# A nanobody against a fluke dynein light chain

The target, a dynein light chain from Opisthorchiidae: MSEETQQRAVVKSAVMSEEMLNEAIYISADVVKKHKKQKKIAEEVKKAMDKKYGPTWHCVVGKDYGSFVTFDAKNLLFFYLDDQAILLFKRG

The starting binder, a 126-residue nanobody: DVQLVESGGGLVQAGGSLRLSCAASGFTFSSSNMYWGRQAPGKGREWVSGIRASGGSTAYASSVKGRFTISRDNAKNTLYLQMNNLKPEDTALYYCVKNAIPPGILLENLLPNSYWGQGTQVTVSS

Modelled complex:
Amino acid sequence: MSEETQQRAVVKSAVMSEEMLNEAIYISADVVKKHKKQKKIAEEVKKAMDKKYGPTWHCVVGKDYGSFVTFDAKNLLFFYLDDQAILLFKRG
Amino acid sequence: DVQLVESGGGLVQAGGSLRLSCAASGFTFSSSNMYWGRQAPGKGREWVSGIRASGGSTAYASSVKGRFTISRDNAKNTLYLQMNNLKPEDTALYYCVKNAIPPGILLENLLPNSYWGQGTQVTVSS
Repeated sequence: MSEETQQRAVVKSAVMSEEMLNEAIYISADVVKKHKKQKKIAEEVKKAMDKKYGPTWHCVVGKDYGSFVTFDAKNLLFFYLDDQAILLFKRG
Repeated sequence: DVQLVESGGGLVQAGGSLRLSCAASGFTFSSSNMYWGRQAPGKGREWVSGIRASGGSTAYASSVKGRFTISRDNAKNTLYLQMNNLKPEDTALYYCVKNAIPPGILLENLLPNSYWGQGTQVTVSS
């Protein structure tokens, strides 16, 4: 069966290394394929980032929202993955 | 080392057509999504089009949709951009672009850390 689910992304803000950006987007894409509830997506993305890069990550998932957060240096990503706006940042 | 070499630019009258090519080496081309970007004089870089590694999915900036067609030949490690019905506002240095985003995800904007070719100049006269 041809894979009709082609994930598309628009990166709005990325203050992180190229390697971390690639991994964060990969993790997010995998989680979005497995879960449909936005809170569950945010939880799983945060957990995976904590495991790989250490605490404390925060994740917000929604369709359209503004955000402004303080984050630890070089640990912020805001992007759209299809219709999901995903904010990911490390603080604390 | 990643190398991206664009060609096929030139001077063309409005309404005309050009076909750009990008020869790629130094990475597994067939496993990488590829993109075209452009930069008009005195302007920032603009995302133009993207194509998945397999060639099965494409995306276009609204300013070029219906006029430009991105394609690839994975056997020749070559990316193409067919540009039809060219307008003076299409005048720019055109770049072949690669990034490290996973191939299952087609990026619809530009990243600062992308790999860029040297570019090929397209000039559209009125």

Let's begin with the site. The target offered a strand running through Gln7, Arg8, Ala9, Val10 and Val11, with Gln6 just before it. Nearby lay a helix bearing Glu18, Leu21, Asn22, Ile25, Tyr26 and Ala29. The nanobody's CDR3 paired with the strand, backbone to backbone, and also reached the helix, while CDR2 met Gln6 and Arg8.

Numbering is sequential along each chain, with no antibody scheme. In the text, positions 52 to 58 and 100 to 113 belong to the binder, and all others to the target. Every structure and every change in binding described here was computed, and none was measured. Each step made one or two replacements in the working design, meaning the best so far, and was compared with it.

## CDR3 along the strand and helix

The first step combined G104T and I105N. The binder's Gly104 had only grazed the target's Gln7, while Ile105 had nestled among Gln7, Ala9, Ile25 and Ala29. The pair was predicted to weaken binding sharply, and no reliable pose emerged. A polar amide probably suited that largely nonpolar patch poorly, though losing glycine's flexibility could also have mattered.

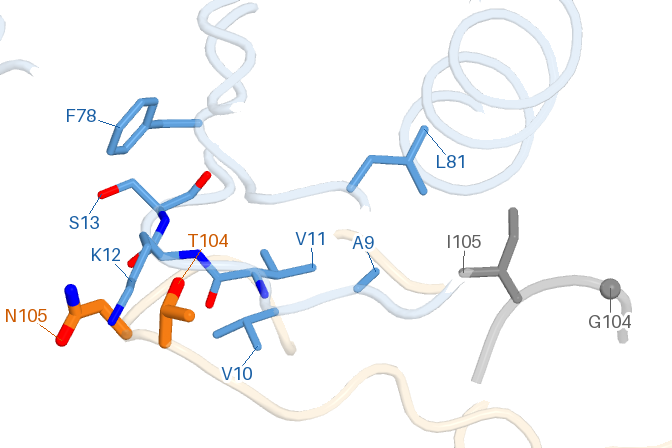
I105N and G104T, laid onto the earlier pose near target Ala9, Val11 and Leu81, with old side chains gray, new ones orange and target residues blue. The close-ups each come from a single predicted structure, whose polar contacts are dashed; the discussion ignores those that don't recur across predictions.

Next came S57G and L111R. Ser57 had hydrogen-bonded to the target's Arg8, and Leu111 had rested against Val11 and Leu21. Predicted binding weakened. Gly57 made no lasting contact, and Arg111 kept only Val11, although the binder's Asn113 gained a hydrogen bond to Glu18. Either the missing hydroxyl or a charge beside nonpolar residues could have been responsible.

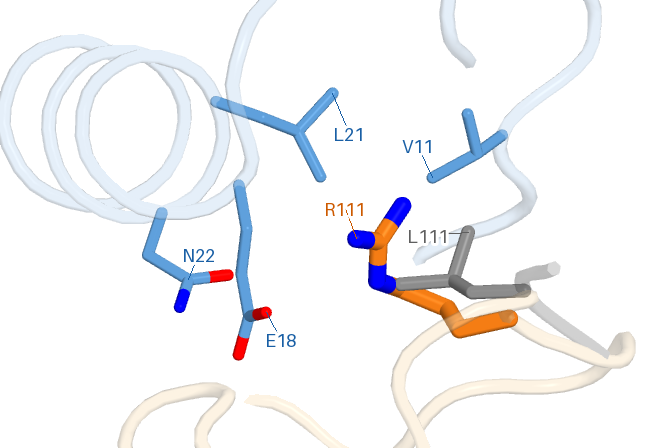
L111R beside target Val11, Glu18, Leu21 and Asn22.

Step three paired R52N with I105Y. Arg52 had lain against the target's Gln6 and hydrogen-bonded to it, and Ile105 had bridged strand and helix. This was predicted to weaken binding. Asn52 preserved the Gln6 contacts. Tyr105 hydrogen-bonded to Gln7 and reached Arg8 and Leu81, but left Ile25, and the binder's Leu107 came away from Ala9. The bulky ring may have displaced the loop.

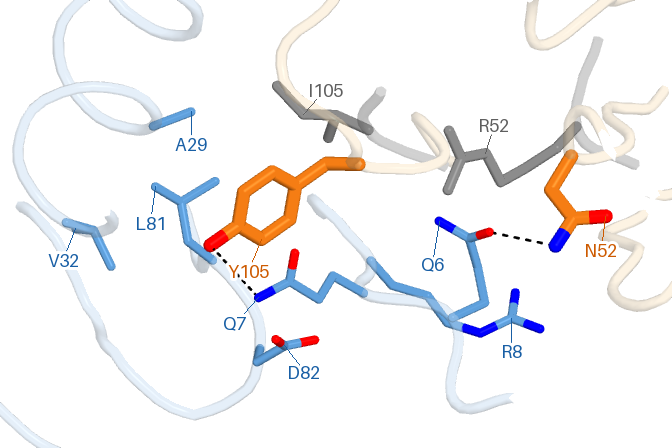
I105Y and R52N with target Gln6, Gln7, Arg8, Ala29 and Leu81.

Then came I105K and L107A, changing that same isoleucine and a leucine that had touched the target's Ala9. The prediction was for much weaker binding, with no dependable placement of the nanobody. Putting a charge into a nonpolar patch while trimming a nearby leucine plausibly removed much of the hydrophobic contact. The starting sequence remained the working design.

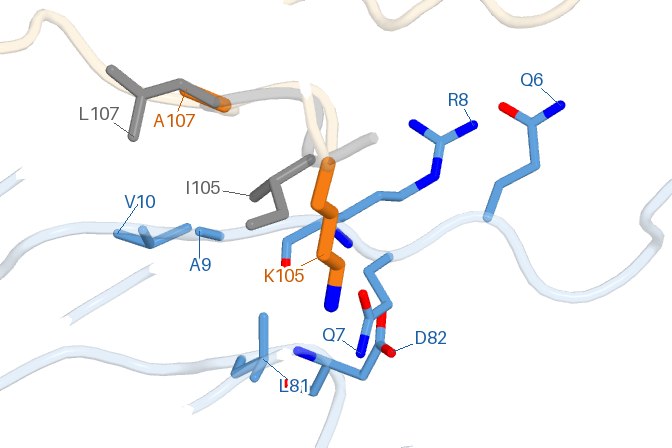
I105K and L107A, laid onto the earlier pose near target Gln7, Ala9 and Leu81.

## Around Glu18 and Val11

In step five, the replacements were A100P and L111I. Ala100 had touched the target's Glu18 and made a backbone hydrogen bond to Asn22, while Leu111 had met Val11 and Leu21. Together they were predicted to strengthen binding, and both entered the working design. Pro100 kept alanine's contacts, and Ile111 touched only Val11, so the contacts did not explain the gain. Proline may have stiffened the loop in a useful shape, but neither replacement was tested alone.

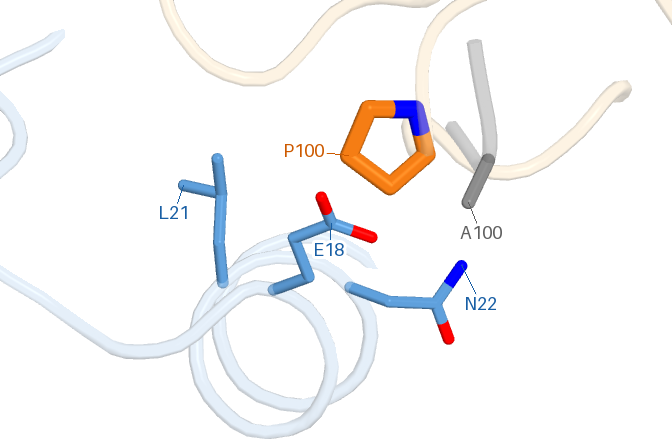
A100P beside target Glu18, Leu21 and Asn22.

L107M followed on its own. By now Leu107 lay against both Ala9 and Val11 of the target. Methionine was predicted to weaken binding. It kept Ala9 but lost Val11, and farther along the loop Pro100 lost its contact with Glu18 and Pro102 its contact with Asn22. Both side chains are nonpolar, so leucine's branched shape probably mattered.

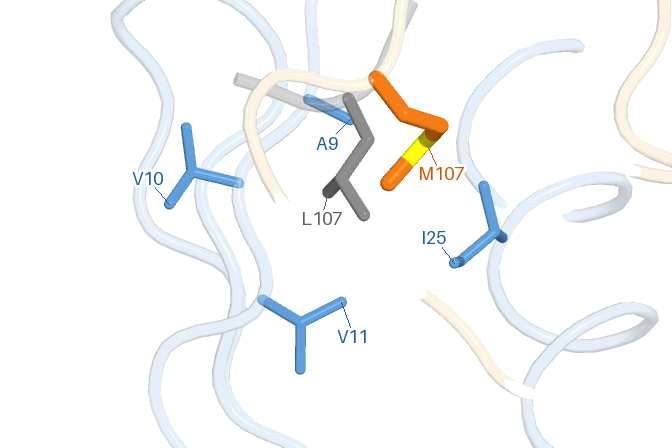
L107M with target Ala9, Val10, Val11 and Ile25.

## The strand pairing at Gln7 and Ala9

Step seven brought P103H and L106N. Pro103 had just brushed the target's Gln6. Leu106 had lain across Gln6 and Arg8, while its backbone hydrogen-bonded to the backbones of Gln7 and Ala9. Predicted binding fell steeply, and the complex could not be modelled with confidence. Asparagine is a poorer strand former than leucine, and removing the proline may also have loosened the loop.

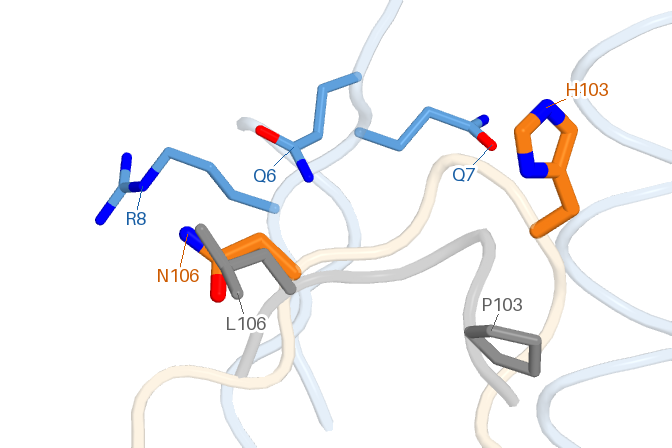
L106N and P103H near target Gln6, Gln7 and Arg8.

R52M and L106V then changed that leucine along with the arginine bonded to the target's Gln6. They were predicted to weaken binding. Met52 still touched Gln6 but could not keep the hydrogen bond. Val106 preserved the backbone pairing but lost Arg8, and neighboring Ile105 lost a contact it had acquired with Leu81. The missing bond and the shorter reach were both plausible costs.

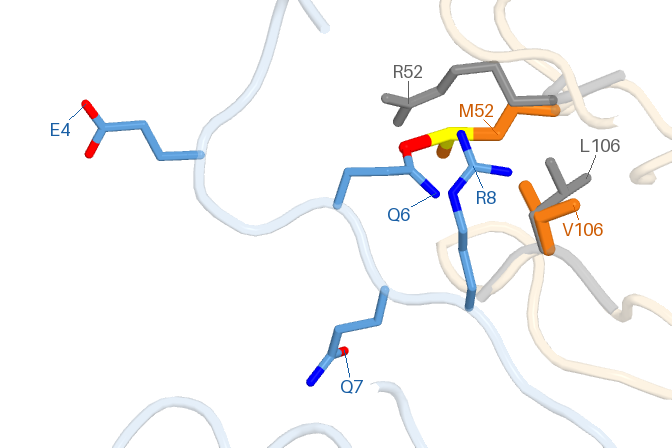
L106V and R52M with target Glu4, Gln6, Gln7 and Arg8.

Step nine made L106E alone, again replacing the leucine that covered the target's Gln6 and Arg8. It was predicted to weaken binding greatly, leaving no trustworthy pose. You might have expected glutamate to suit a nearby arginine, but the binder's Glu108 already formed a salt bridge with Arg8. Position 106 seemed instead to need a nonpolar side chain long enough to shelter the paired backbones.

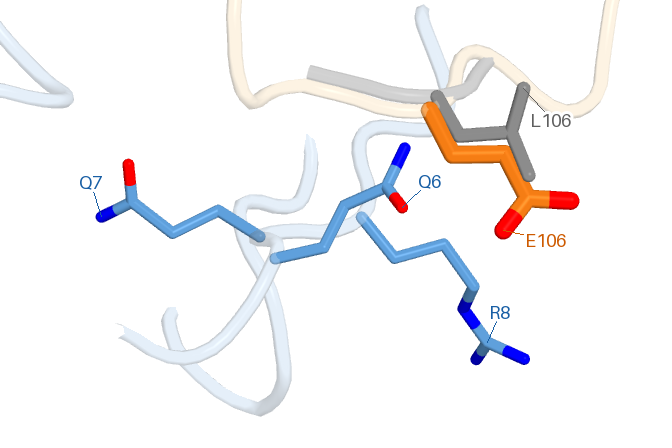
L106E near target Gln6, Gln7 and Arg8.

## The helix face

Now consider G104R with P112E. In the working design, Gly104 made backbone hydrogen bonds to the target's Gln6 and Gln7, and Pro112 had no persistent contact. This step was predicted to strengthen binding, and both replacements were carried forward. Arg104 kept the Gln6 bond, lost the Gln7 bond and sat near the like-charged Lys33. Glu112 made no lasting contact either, while the binder's Ser57 gained a hydrogen bond to Gln6. These mixed changes did not readily account for the gain, and neither replacement could be credited separately.

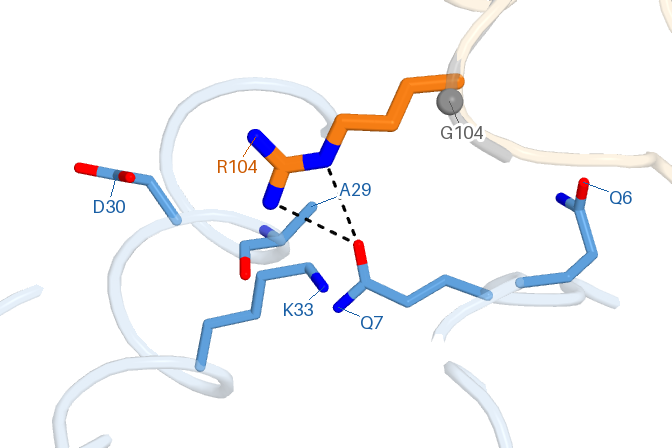
G104R with target Gln6, Gln7, Ala29, Asp30 and Lys33.

Step eleven joined G56H to P102Y. Gly56 had made no regular contact, whereas Pro102 had sat against the target's Asn22, Ile25 and Tyr26. Binding was predicted to weaken. His56 found no steady partner. Tyr102 added a backbone hydrogen bond to Asn22 but lost Ile25, and Ile105 shifted toward Tyr26, away from Ala29 and Leu81. The larger ring may have disturbed the loop's seat on the helix, despite some new hydrogen bonds.

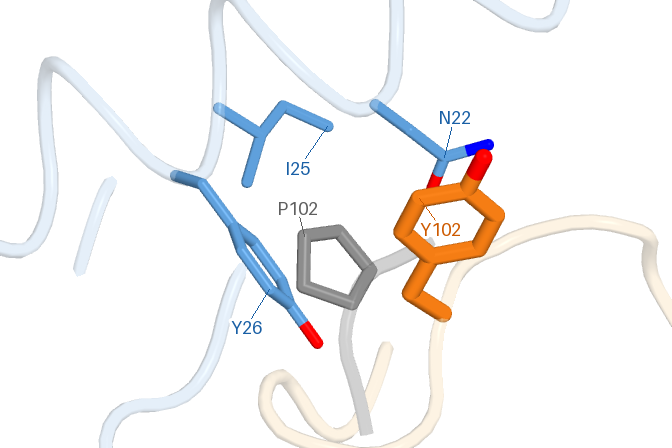
P102Y beside target Asn22, Ile25 and Tyr26.

I105V came next, shortening an isoleucine that then touched the target's Gln7, Ala9, Ile25, Ala29 and Leu81. Valine was predicted to strengthen binding and joined the working design. It gave up Gln7 and Ala29 but held Ala9, Ile25 and Leu81. A smaller branched side chain perhaps fitted this nonpolar pocket with less strain. Notice that touching more residues had not meant a better prediction.

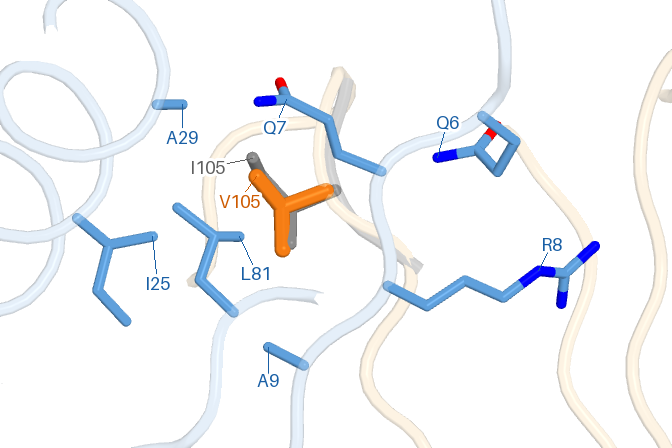
I105V among target Gln7, Ala9, Ile25, Ala29 and Leu81.

Step thirteen combined S57Q and P100T. Ser57 had touched and hydrogen-bonded to the target's Gln6, while Pro100 had met Glu18 and bonded through its backbone to Asn22. The result was weaker predicted binding. Gln57 only skimmed the target. Thr100 added hydrogen bonds to Glu18 and Asn22, but the binder's Leu107 lost Val11 and Asn113 lost Leu21. The new bonds apparently did not offset a looser fit elsewhere.

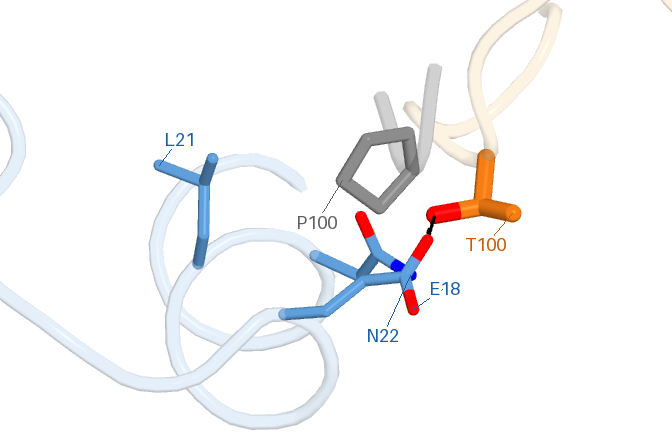
P100T beside target Glu18, Leu21 and Asn22.

P102K then replaced just the proline lying against the target's Asn22, Ile25 and Tyr26. It was predicted to weaken binding. Like tyrosine before it, lysine gained a backbone hydrogen bond to Asn22 and lost Ile25. Leu107 and Asn113 again slipped from Val11 and Leu21. Proline's compact ring probably both fitted the helix and held the loop in shape.

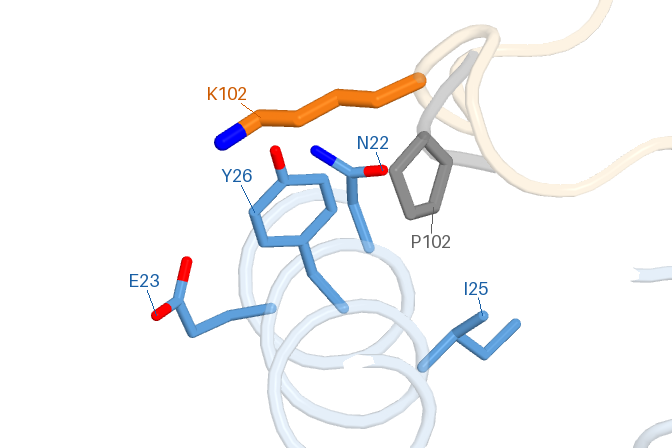
P102K with target Asn22, Glu23, Ile25 and Tyr26.

## CDR2 and the flanks of CDR3

With S57V, we return to the serine hydrogen-bonded to the target's Gln6. Predicted binding was essentially unchanged, and the working design kept serine. Val57 still touched Gln6 without the hydrogen bond, and the binder's Thr58 lost its backbone bond to Arg8. Those bonds may have been worth little, or valine's nonpolar contact may have compensated.

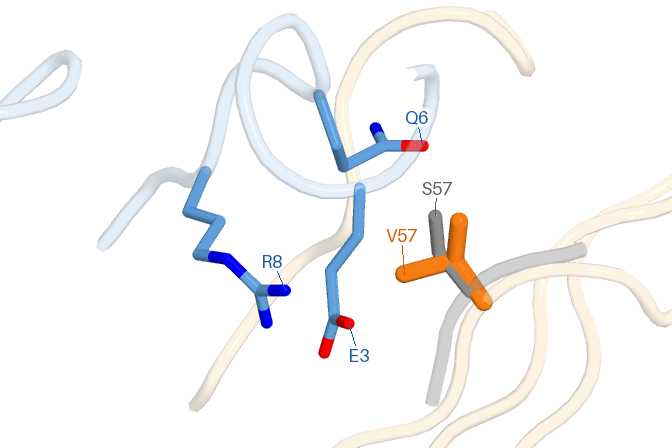
S57V near target Glu3, Gln6 and Arg8.

Step sixteen made R52K and P100L. Arg52 had been bonded to the target's Gln6, and Pro100 had engaged Glu18 and Asn22. These replacements were predicted to weaken binding. Both new residues kept the old contacts, while the binder's Asn113 moved from Leu21 to Glu18. The contacts explained little here, though losing proline's rigidity would fit this result and the earlier one with threonine.

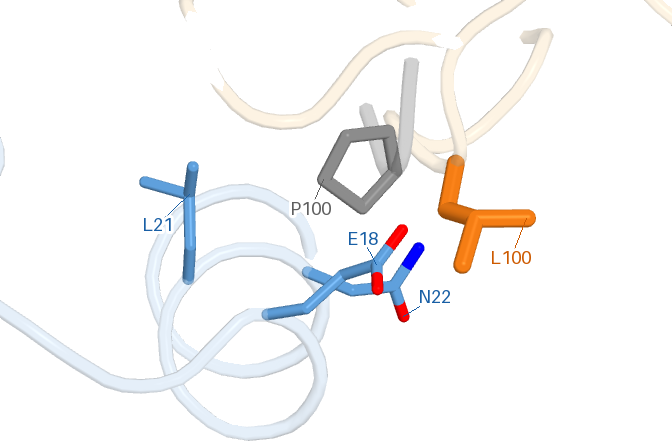
P100L beside target Glu18, Leu21 and Asn22.

V105S and N113F followed. Val105 had sat among the target's Ala9, Ile25 and Leu81, and Asn113 had touched Leu21. A large loss of binding was predicted, with no convincing pose. Serine probably left the pocket underfilled and too polar, echoing asparagine and lysine there, although the bulky phenylalanine might also have interfered.

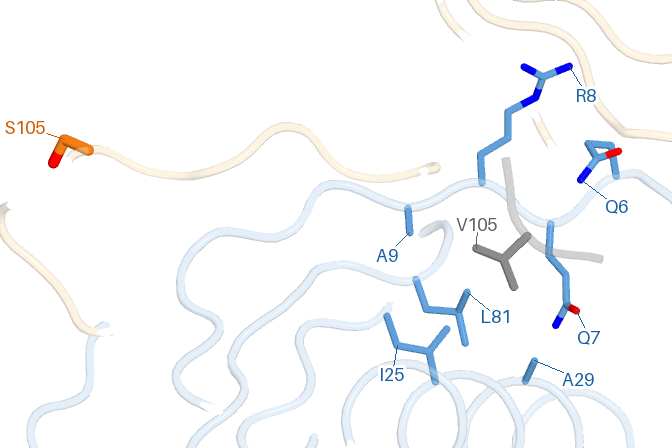
V105S, laid onto the earlier pose among target Ala9, Ile25, Ala29 and Leu81.

Step eighteen paired S57A with N109T. Ser57 had bonded to the target's Gln6, while Asn109 had lain against Val10 and Val11 and hydrogen-bonded to Val11's backbone. The pair was predicted to weaken binding severely. Ala57 still touched Gln6. Thr109 kept the hydrogen bond but no longer nestled against Val11, and Leu107 lost Val11 too. Since valine had been tolerated at 57, suspicion fell on Thr109, though it was not tested alone.

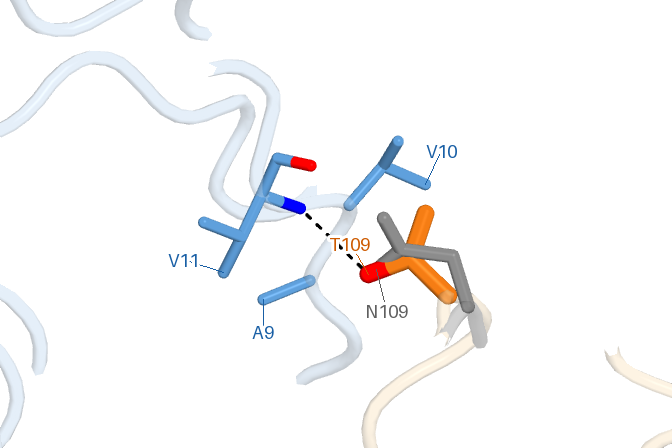
N109T with target Ala9, Val10 and Val11.

Then P100T was combined with L107H. Pro100 had met the target's Glu18 and Asn22, and Leu107 had covered Ala9 and Val11. Predicted binding dropped sharply, and the nanobody's position became uncertain. Thr100 had earlier allowed a defined pose, so the likelier cause was a polar histidine ring on that nonpolar stretch.

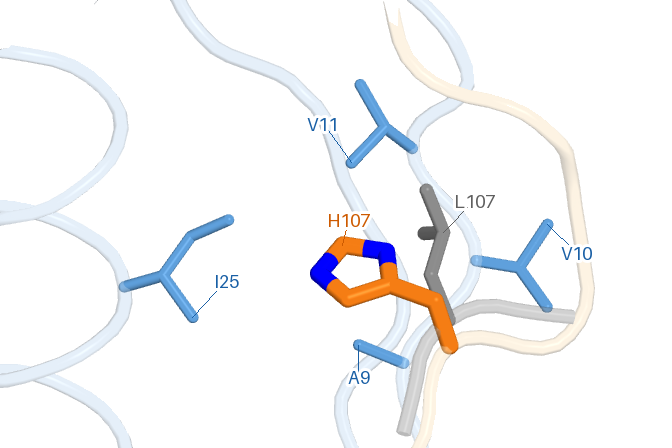
L107H near target Ala9, Val10, Val11 and Ile25.

## What this target wants

The best design carried A100P, G104R, I105V, L111I and P112E. It was predicted to bind far more strongly than the start, with a confidently modelled interface.

Its sequence: DVQLVESGGGLVQAGGSLRLSCAASGFTFSSSNMYWGRQAPGKGREWVSGIRASGGSTAYASSVKGRFTISRDNAKNTLYLQMNNLKPEDTALYYCVKNPIPPRVLLENLIENSYWGQGTQVTVSS

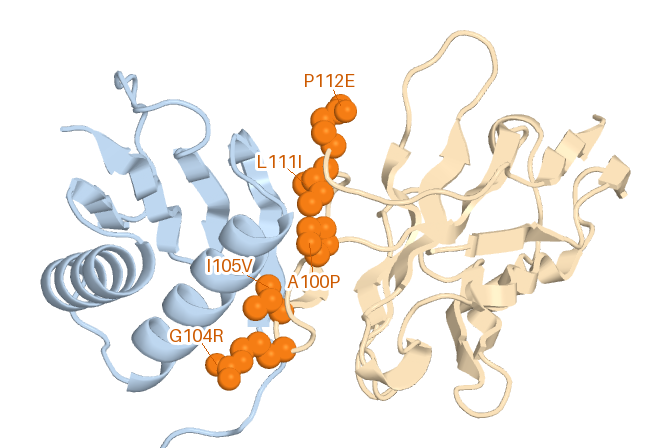
The whole final complex, with the target pale blue, the binder pale orange and the side chains that differ from the start as orange spheres.

The predictions favored a CDR3 paired with the target's strand through the backbones of Leu106 and Glu108, with Glu108 also salt-bridged to Arg8. Around that pairing, they favored closely fitted nonpolar side chains: a small branched valine at 105 for Ala9, Ile25 and Leu81, leucine at 106 beside Gln6, and leucine at 107 over Ala9 and Val11. Asn109 and Ile111 completed the cover of Val11.

Against the helix, they favored proline at 102 and, on evidence from paired replacements only, at 100. Arg104 and Glu112 were favorable as a pair, for unclear reasons. In CDR2, Arg52 was best retained beside Gln6, though never changed alone, while position 57 accepted serine or valine.

The predictions argued against polar or charged side chains at 105 through 107, against a bulky ring at 105, and against trading the loop's prolines at 100 and 102 for extra hydrogen bonds. Above all, they favored keeping the target's Val11 and Ile25 covered by side chains of the right shape.